Biochemist: This site on bacterial ZipA mixes exposed aromatic and aliphatic side chains with charged ones. How can a 70-residue minibinder cover the greasy parts while accommodating the charges?

The target: MSTPINVSVDICSGANSEISNKGTLVLLCGKMGAGKSTLARELAKGERCVLISEDEWLSTLYPNEIKDFDAYIHYAARLKPLLKRHIEALLQAGLTVVMDFPANTLNQRRWLLGLSLDTGAAHRLIYLKHSDELCLSRLALRRQAEPERAQFDTEAVYWHVSSFFQAPTEEEGLNIEILESSDC

The starting binder: MSEEERKRIEKEFKGGLSLMRDLPPYAEVKEDAEAAGDDSPKMRKPMRTTEEFLGMAARAARAWAEALEQ

A model of the two together, with the target as the first chain:
């Protein structure tokens, strides 16, 4: 049945941060239409998992304050110090924290990685590396399914947003897991 | 305003918010170009096109803010 946990055996050991039971930070990067938010929600269904979604927090806390991009930048920056403390506490408690958060640029990934490094928690960067063709086809389907927001899912928007994408590299010190569709 | 119209405006706002999330802060892009002494198409093009798409998002966000006042 259950194996007795003998915590006193490992208390003096420095070989395993698992005695400390620190969690795992999961960050996601990928182009529009790659499926980041869908995968984030799926990953967060596990026991001891928490989803932190920037869009959800901002839209819930500041729905009538975010009236343009300057306001978005302001409130997103205002949220970060509190979220940092909260996320670090979750990681220290041994939880998996899935970040549905901006991670497509080097600067964005640096901030997220800092959460893992400052706590000693493990991390995973999941890179949804799908072809432009697949991402565009998924955006076309999204325009049909969600016509109310279709103006933000056009091919013109996709290429413009993609021009700022910075693919993760080994020099960043990230544990990169690449996911690619076999349909590429 | 009808519940259907309110839901439509909210979904449009969330689409614009998602777009704002996907674009880098233009202050960051502007700083990199200025540090390079650069008046290249990269500097002008991203700022102008970015402003057009962010204008769409801002209009959606203001419509949602107005709907919340109902």
């Amino acid at each position: 049945m259950s194996t007795p946990i003998n915590v006193s055996v490992d208390i003096c050991s420095g070989a395993n941060s698992e005695i400390s039971n620190k969690g795992t930070l999961v960050l996601l990067c990928g182009k529009m239409g790659a499926g980041k938010s869908t995968l984030a929600r799926e990953l967060a269904k596990g026991e001891r998992c928490v989803l932190i979604s920037e869009d959800e927090w901002l839209s819930t806390l500041y729905p009538n304050e975010i009236k343009d991009f300057d306001a978005y930048i302001h409130y997103a920056a205002r949220l970060k110090p509190l979220l940092k403390r909260h996320i670090e506490a979750l990681l220290q408690a041994g939880l998996t924290v899935v970040m549905d958060f901006p991670a497509n640029t080097l600067n964005q990934r640096r901030w997220l990685l800092g959460l893992s490094l400052d706590t000693g928690a493990a991390h995973r960067l999941i890179y949804l590396k799908h072809s432009d063709e697949l991402c565009l086809s998924r955006l076309a389907l999204r325009r049909q399914a969600e016509p109310e927001r279709a103006q933000f899912d056009t091919e013109a928007v996709y290429w413009h947003v993609s021009s700022f994408f910075q693919a993760p590299t080994e020099e960043e010190g990230l544990n990169i897991e690449i996911l690619e569709s076999s349909d590429c | 305003m009808s519940e259907e119209e309110r839901k439509r405006i909210e979904k449009e706002f969330k689409g614009g918010l998602s777009l704002m999330r996907d674009l880098p802060p233009y202050a960051e892009v502007k700083e990199d170009a200025e540090a390079a002494g650069d008046d290249s198409p990269k500097m002008r093009k991203p700022m102008r096109t970015t402003e057009e798409f962010l204008g769409m998002a801002a209009r959606a966000a203001r419509a949602w803010a107005e709907a919340l006042e109902q």

Structural biologist: Every structure and binding outcome here is computed rather than measured. Each step makes one substitution in the template, the best design so far.

Biochemist: Binder Arg21 forms salt bridges with target Asp55 and Asp100 and contacts Phe101 and Pro102. Is Arg21 to Val an improvement or a regression?

Structural biologist: Neither; predicted binding is on par, so the template stays. Valine packs against target Tyr72 and Pro102, perhaps offsetting the lost salt bridges.

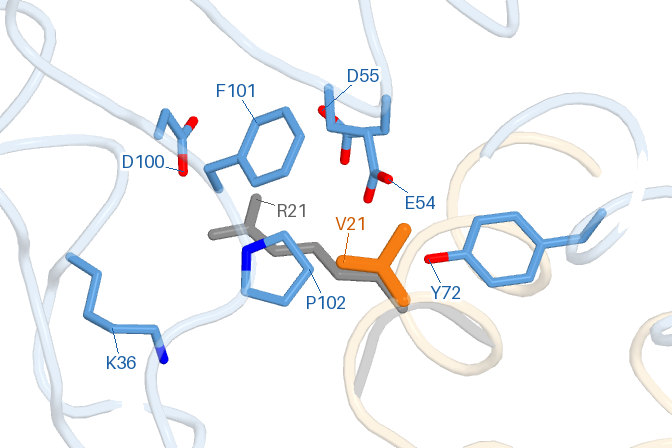
Arg21 to Val near target Asp55, Tyr72, Asp100 and Pro102, with the old side chain gray, the new one orange and target residues blue. In every panel, a dashed line is a polar contact in that particular model; the description keeps to bonds found in a majority of the models.

Biochemist: Binder Ala58 rests on target Asp68. Does Ala58 to Trp make binding less effective?

Structural biologist: Yes, far less, as modelled. Tryptophan contacts target Lys67 and Asp68 and hydrogen-bonds to the Lys67 backbone, but binder Arg21 and Pro25 lose packing. Its bulk may disturb the overall fit.

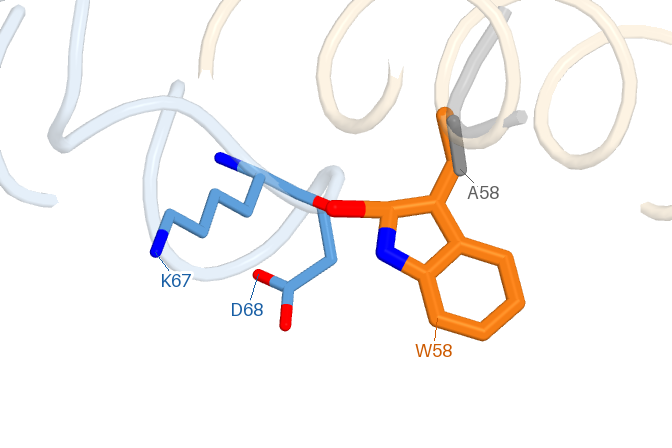
Ala58 to Trp beside target Lys67 and Asp68.

Biochemist: Binder Glu12 hydrogen-bonds to target Gln151. What would you expect from Glu12 to Arg?

Structural biologist: Probably no change in affinity. Arginine bonds to the target's Glu148 backbone instead, apparently an even trade.

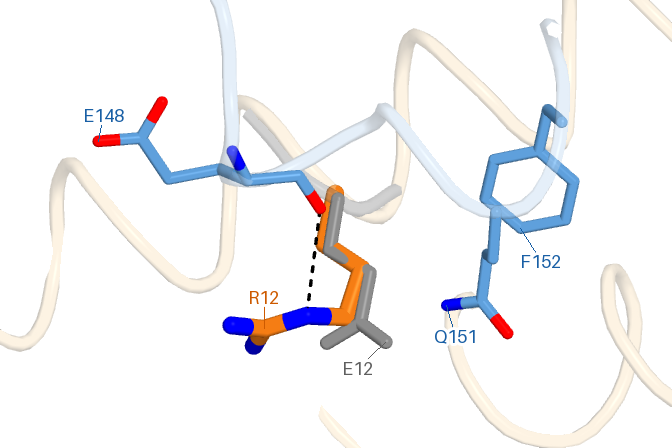
Glu12 to Arg near target Glu148, Gln151 and Phe152.

Biochemist: Binder Thr49 grazes target His160. Does Thr49 to Leu bind more tightly?

Structural biologist: No, predicted binding is essentially unchanged. Leucine packs on His160, but contacts lost elsewhere may cancel the gain.

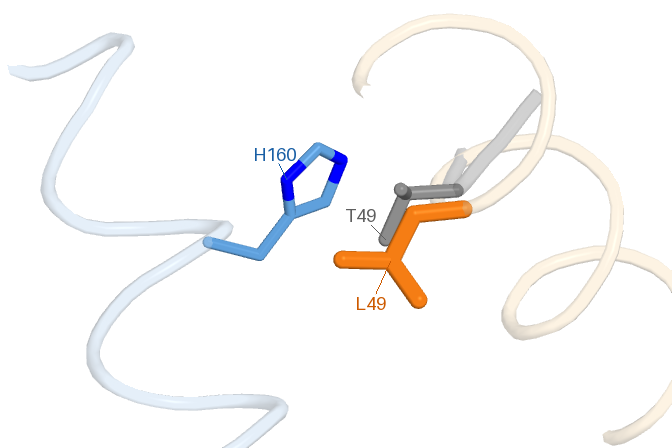
Thr49 to Leu beside target His160.

Biochemist: Binder Thr50 hydrogen-bonds to that histidine through side chain and backbone. Is Thr50 to Gln better or worse?

Structural biologist: The prediction puts it level. Glutamine loses the backbone bond but still hydrogen-bonds to His160 and packs against it, which seems to suffice.

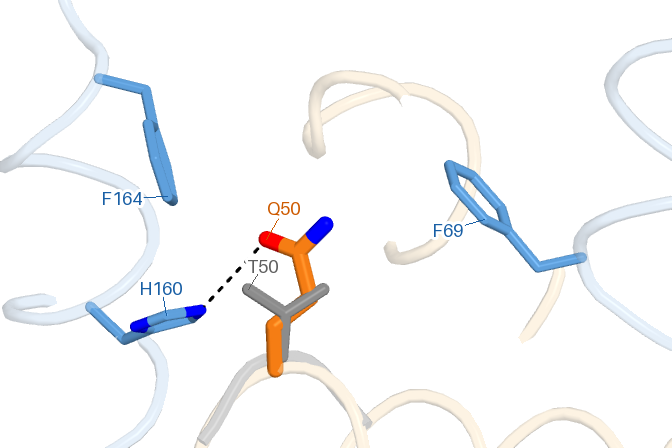
Thr50 to Gln near target Phe69, His160 and Phe164.

Biochemist: Back at binder Ala58, against target Asp68, does Ala58 to Gln impair binding?

Structural biologist: No, it is predicted to be equally effective. Glutamine keeps that contact, suggesting that a flexible polar chain fits where a bulky rigid ring does not.

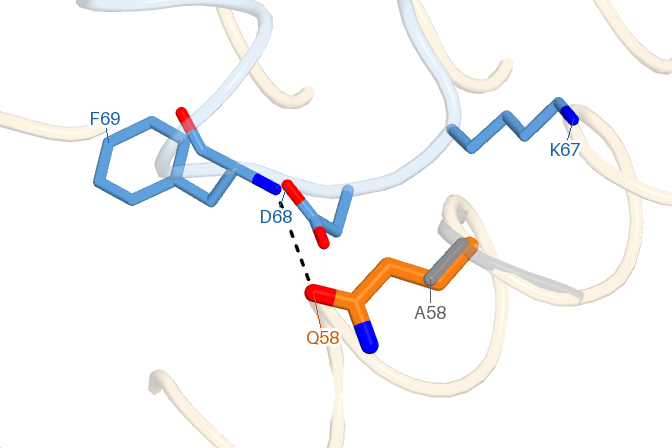
Ala58 to Gln near target Lys67, Asp68 and Phe69.

Biochemist: Binder Tyr26 has no steady target contact. What should Tyr26 to Phe do?

Structural biologist: Probably nothing to binding strength. Without its hydroxyl, the ring meets target Phe164, but that seems too little to matter.

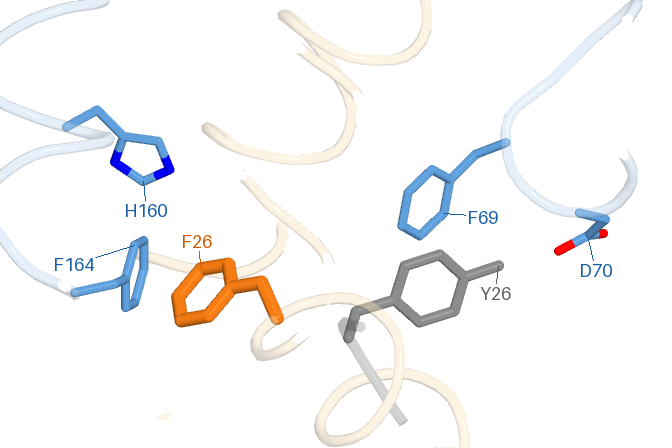
Tyr26 to Phe near target Phe69, His160 and Phe164.

Biochemist: Binder Leu17 nestles among target Asp55, Ser59, Ile66 and Tyr72. Is binding tighter with Leu17 to Lys?

Structural biologist: No, it is predicted to be far weaker, and the model cannot place the binder reliably. Burying a charge beside Ile66 and Tyr72 is plausibly costly, even with Asp55 nearby.

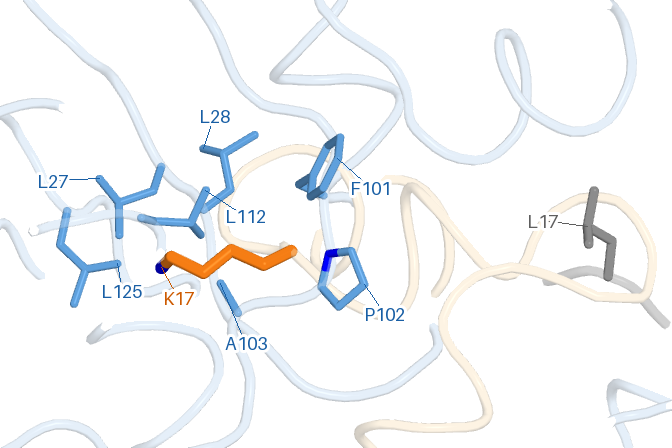
Leu17 to Lys, overlaid on the template's pose, with target Leu28, Phe101 and Pro102 among the residues drawn.

Biochemist: Binder Gly16 only brushes target Phe152. Is Gly16 to Ala a gain or a loss?

Structural biologist: Neither, by the prediction. The added methyl packs on Phe152, perhaps too small a contact to count.

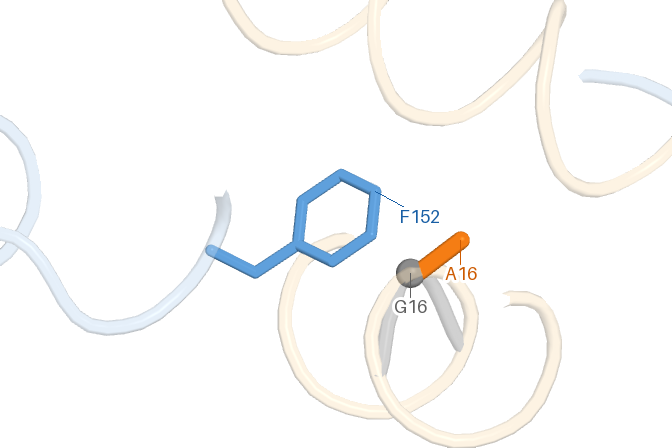
Gly16 to Ala beside target Phe152.

Biochemist: Binder Tyr26 still lacks a steady partner. Does Tyr26 to Pro weaken binding?

Structural biologist: No, modelled binding holds, and the template remains the starting design. Proline touches target Phe69. With both phenylalanine and proline tolerated, this position appears permissive.

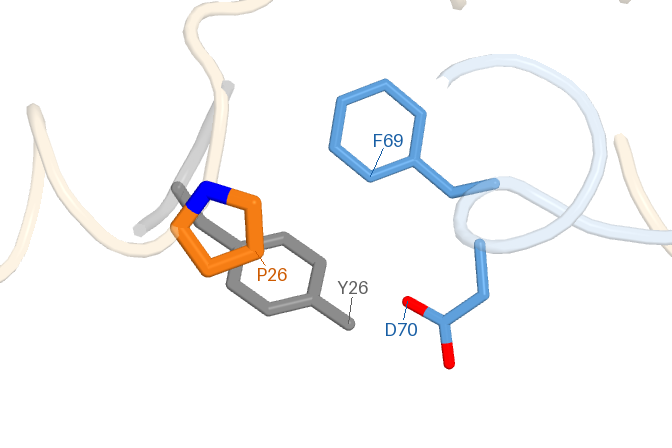
Tyr26 to Pro near target Phe69 and Asp70.

Biochemist: Binder Pro24 lies against target Phe164. What do you expect of Pro24 to Trp?

Structural biologist: Probably stronger binding, and this variant becomes the template. Tryptophan packs on target Tyr72 and Ile73. Binder Pro25 leaves Ile73 for Thr105 and Phe164, and binder Tyr26 also meets Phe164. The broad indole likely covers hydrophobic surface beyond proline's reach while its neighbours take over Phe164.

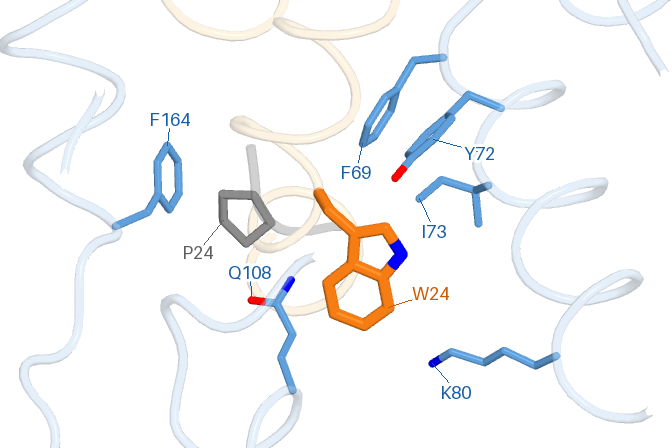
Pro24 to Trp near target Tyr72, Ile73 and Phe164.

Biochemist: Binder Leu23 packs on target Val161 and Phe164. Does Leu23 to His bind more tightly than the new template?

Structural biologist: No, predicted binding is weaker. Histidine touches target Phe69, His160 and Phe164 but leaves Val161. A polar ring probably suits this greasy patch less well.

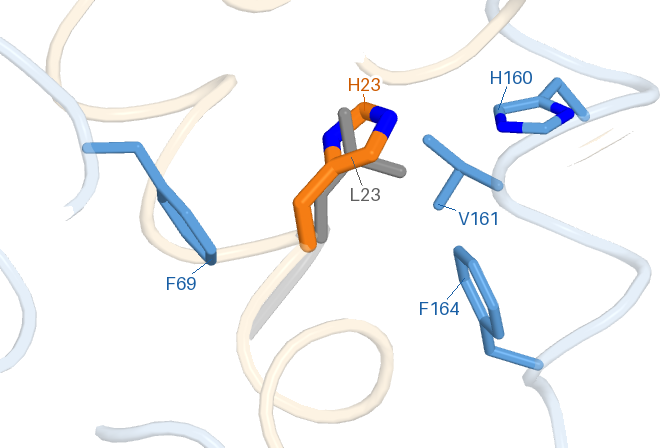
Leu23 to His among target Phe69, His160, Val161 and Phe164.

Biochemist: Binder Val29 also touches target Phe164. Is Val29 to Ile an advance or a setback?

Structural biologist: Neither; the computed result is comparable. Isoleucine keeps the contact while binder Tyr26 loses its own with Phe164, so the extra carbon seems to add little.

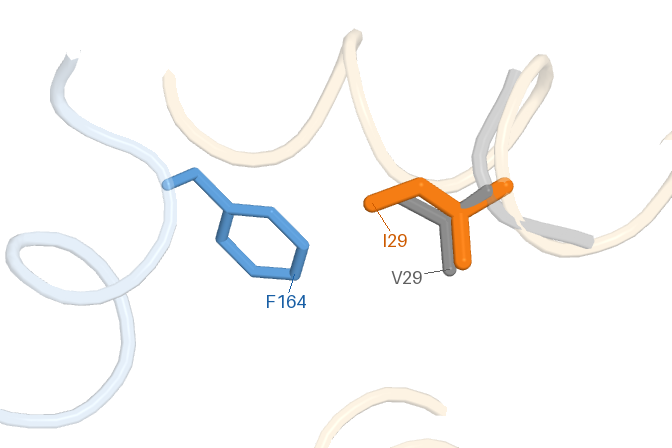
Val29 to Ile beside target Phe164.

Biochemist: Binder Phe53 covers target Ala156, Val157 and His160. Is Phe53 to Tyr less effective?

Structural biologist: No, equally effective in the prediction. The ring leaves Ala156 but keeps Val157 and His160, which apparently suffices.

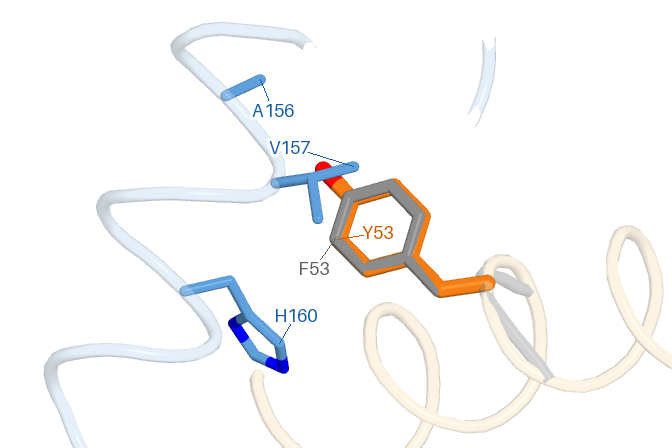
Phe53 to Tyr near target Ala156, Val157 and His160.

Biochemist: Returning to binder Leu23, on target Val161 and Phe164, what would Leu23 to Arg do?

Structural biologist: Probably weaken binding greatly. Arginine keeps both contacts, and binder Ala27 loses target Ile73. Contacts alone hardly explain the drop, but together with histidine it suggests that this patch penalizes polarity, especially charge.

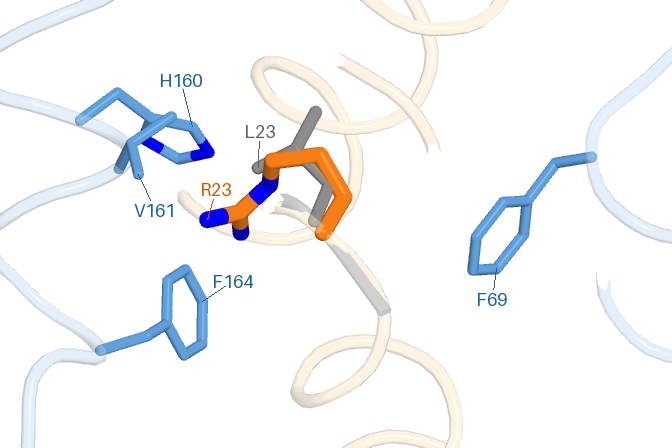
Leu23 to Arg among target Phe69, His160, Val161 and Phe164.

Biochemist: Binder Pro46 makes only glancing contact with target His160. Does Pro46 to Phe tighten binding?

Structural biologist: Yes, it is predicted to bind more tightly, and it becomes the template. Phenylalanine packs against target His160 and Phe164, and binder Arg21 gains contact with Tyr72. The new ring likely extends the aromatic cluster around Phe164.

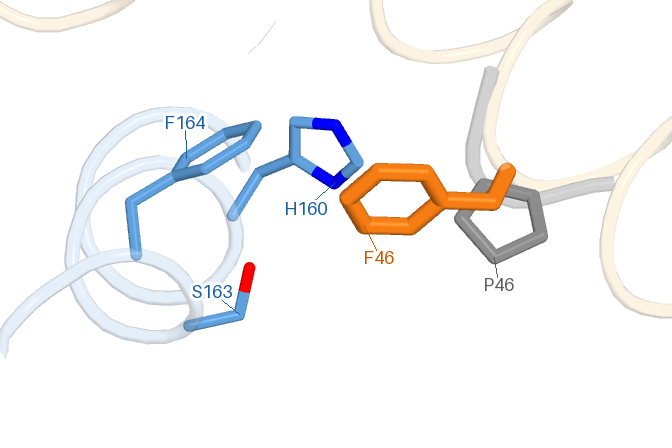
Pro46 to Phe near target His160, Ser163 and Phe164.

Biochemist: Which design comes out best overall?

Structural biologist: The one carrying Pro24 to Trp and Pro46 to Phe. It is predicted to bind far better than the start, with a confidently modelled interface.

Its sequence: MSEEERKRIEKEFKGGLSLMRDLWPYAEVKEDAEAAGDDSPKMRKFMRTTEEFLGMAARAARAWAEALEQ

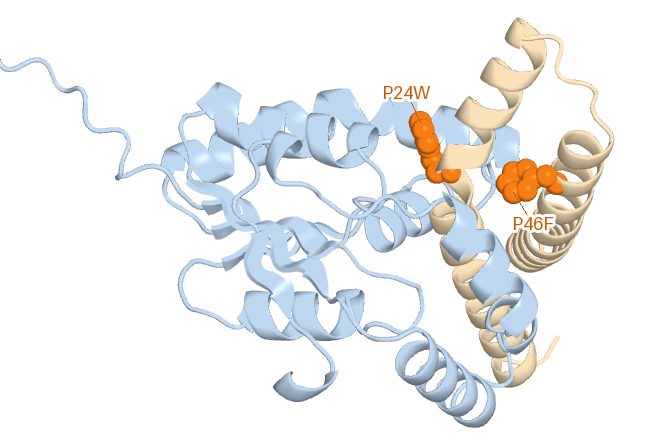
The whole final complex, with the target pale blue, the binder pale orange and the side chains of Trp24 and Phe46 as orange spheres.

Biochemist: What does this target want from a binder?

Structural biologist: The predictions favor nonpolar side chains at two sensitive binder positions: Leu17 against target Ile66 and Tyr72, and Leu23 against Val161 and Phe164. They also favor large aromatics where rings can reach hydrophobic surface, with binder Trp24 on target Tyr72 and Ile73, and binder Phe46 on target His160 and Phe164. Binder position 53 accepts either phenylalanine or tyrosine.

The polar contacts at binder positions 12, 21 and 50 look individually replaceable, and extra packing at 16, 26 or 49 brings no predicted gain. The models argue against lysine at 17, polar or charged replacements at 23, and a bulky ring at 58, beside the target's charged Lys67 and Asp68.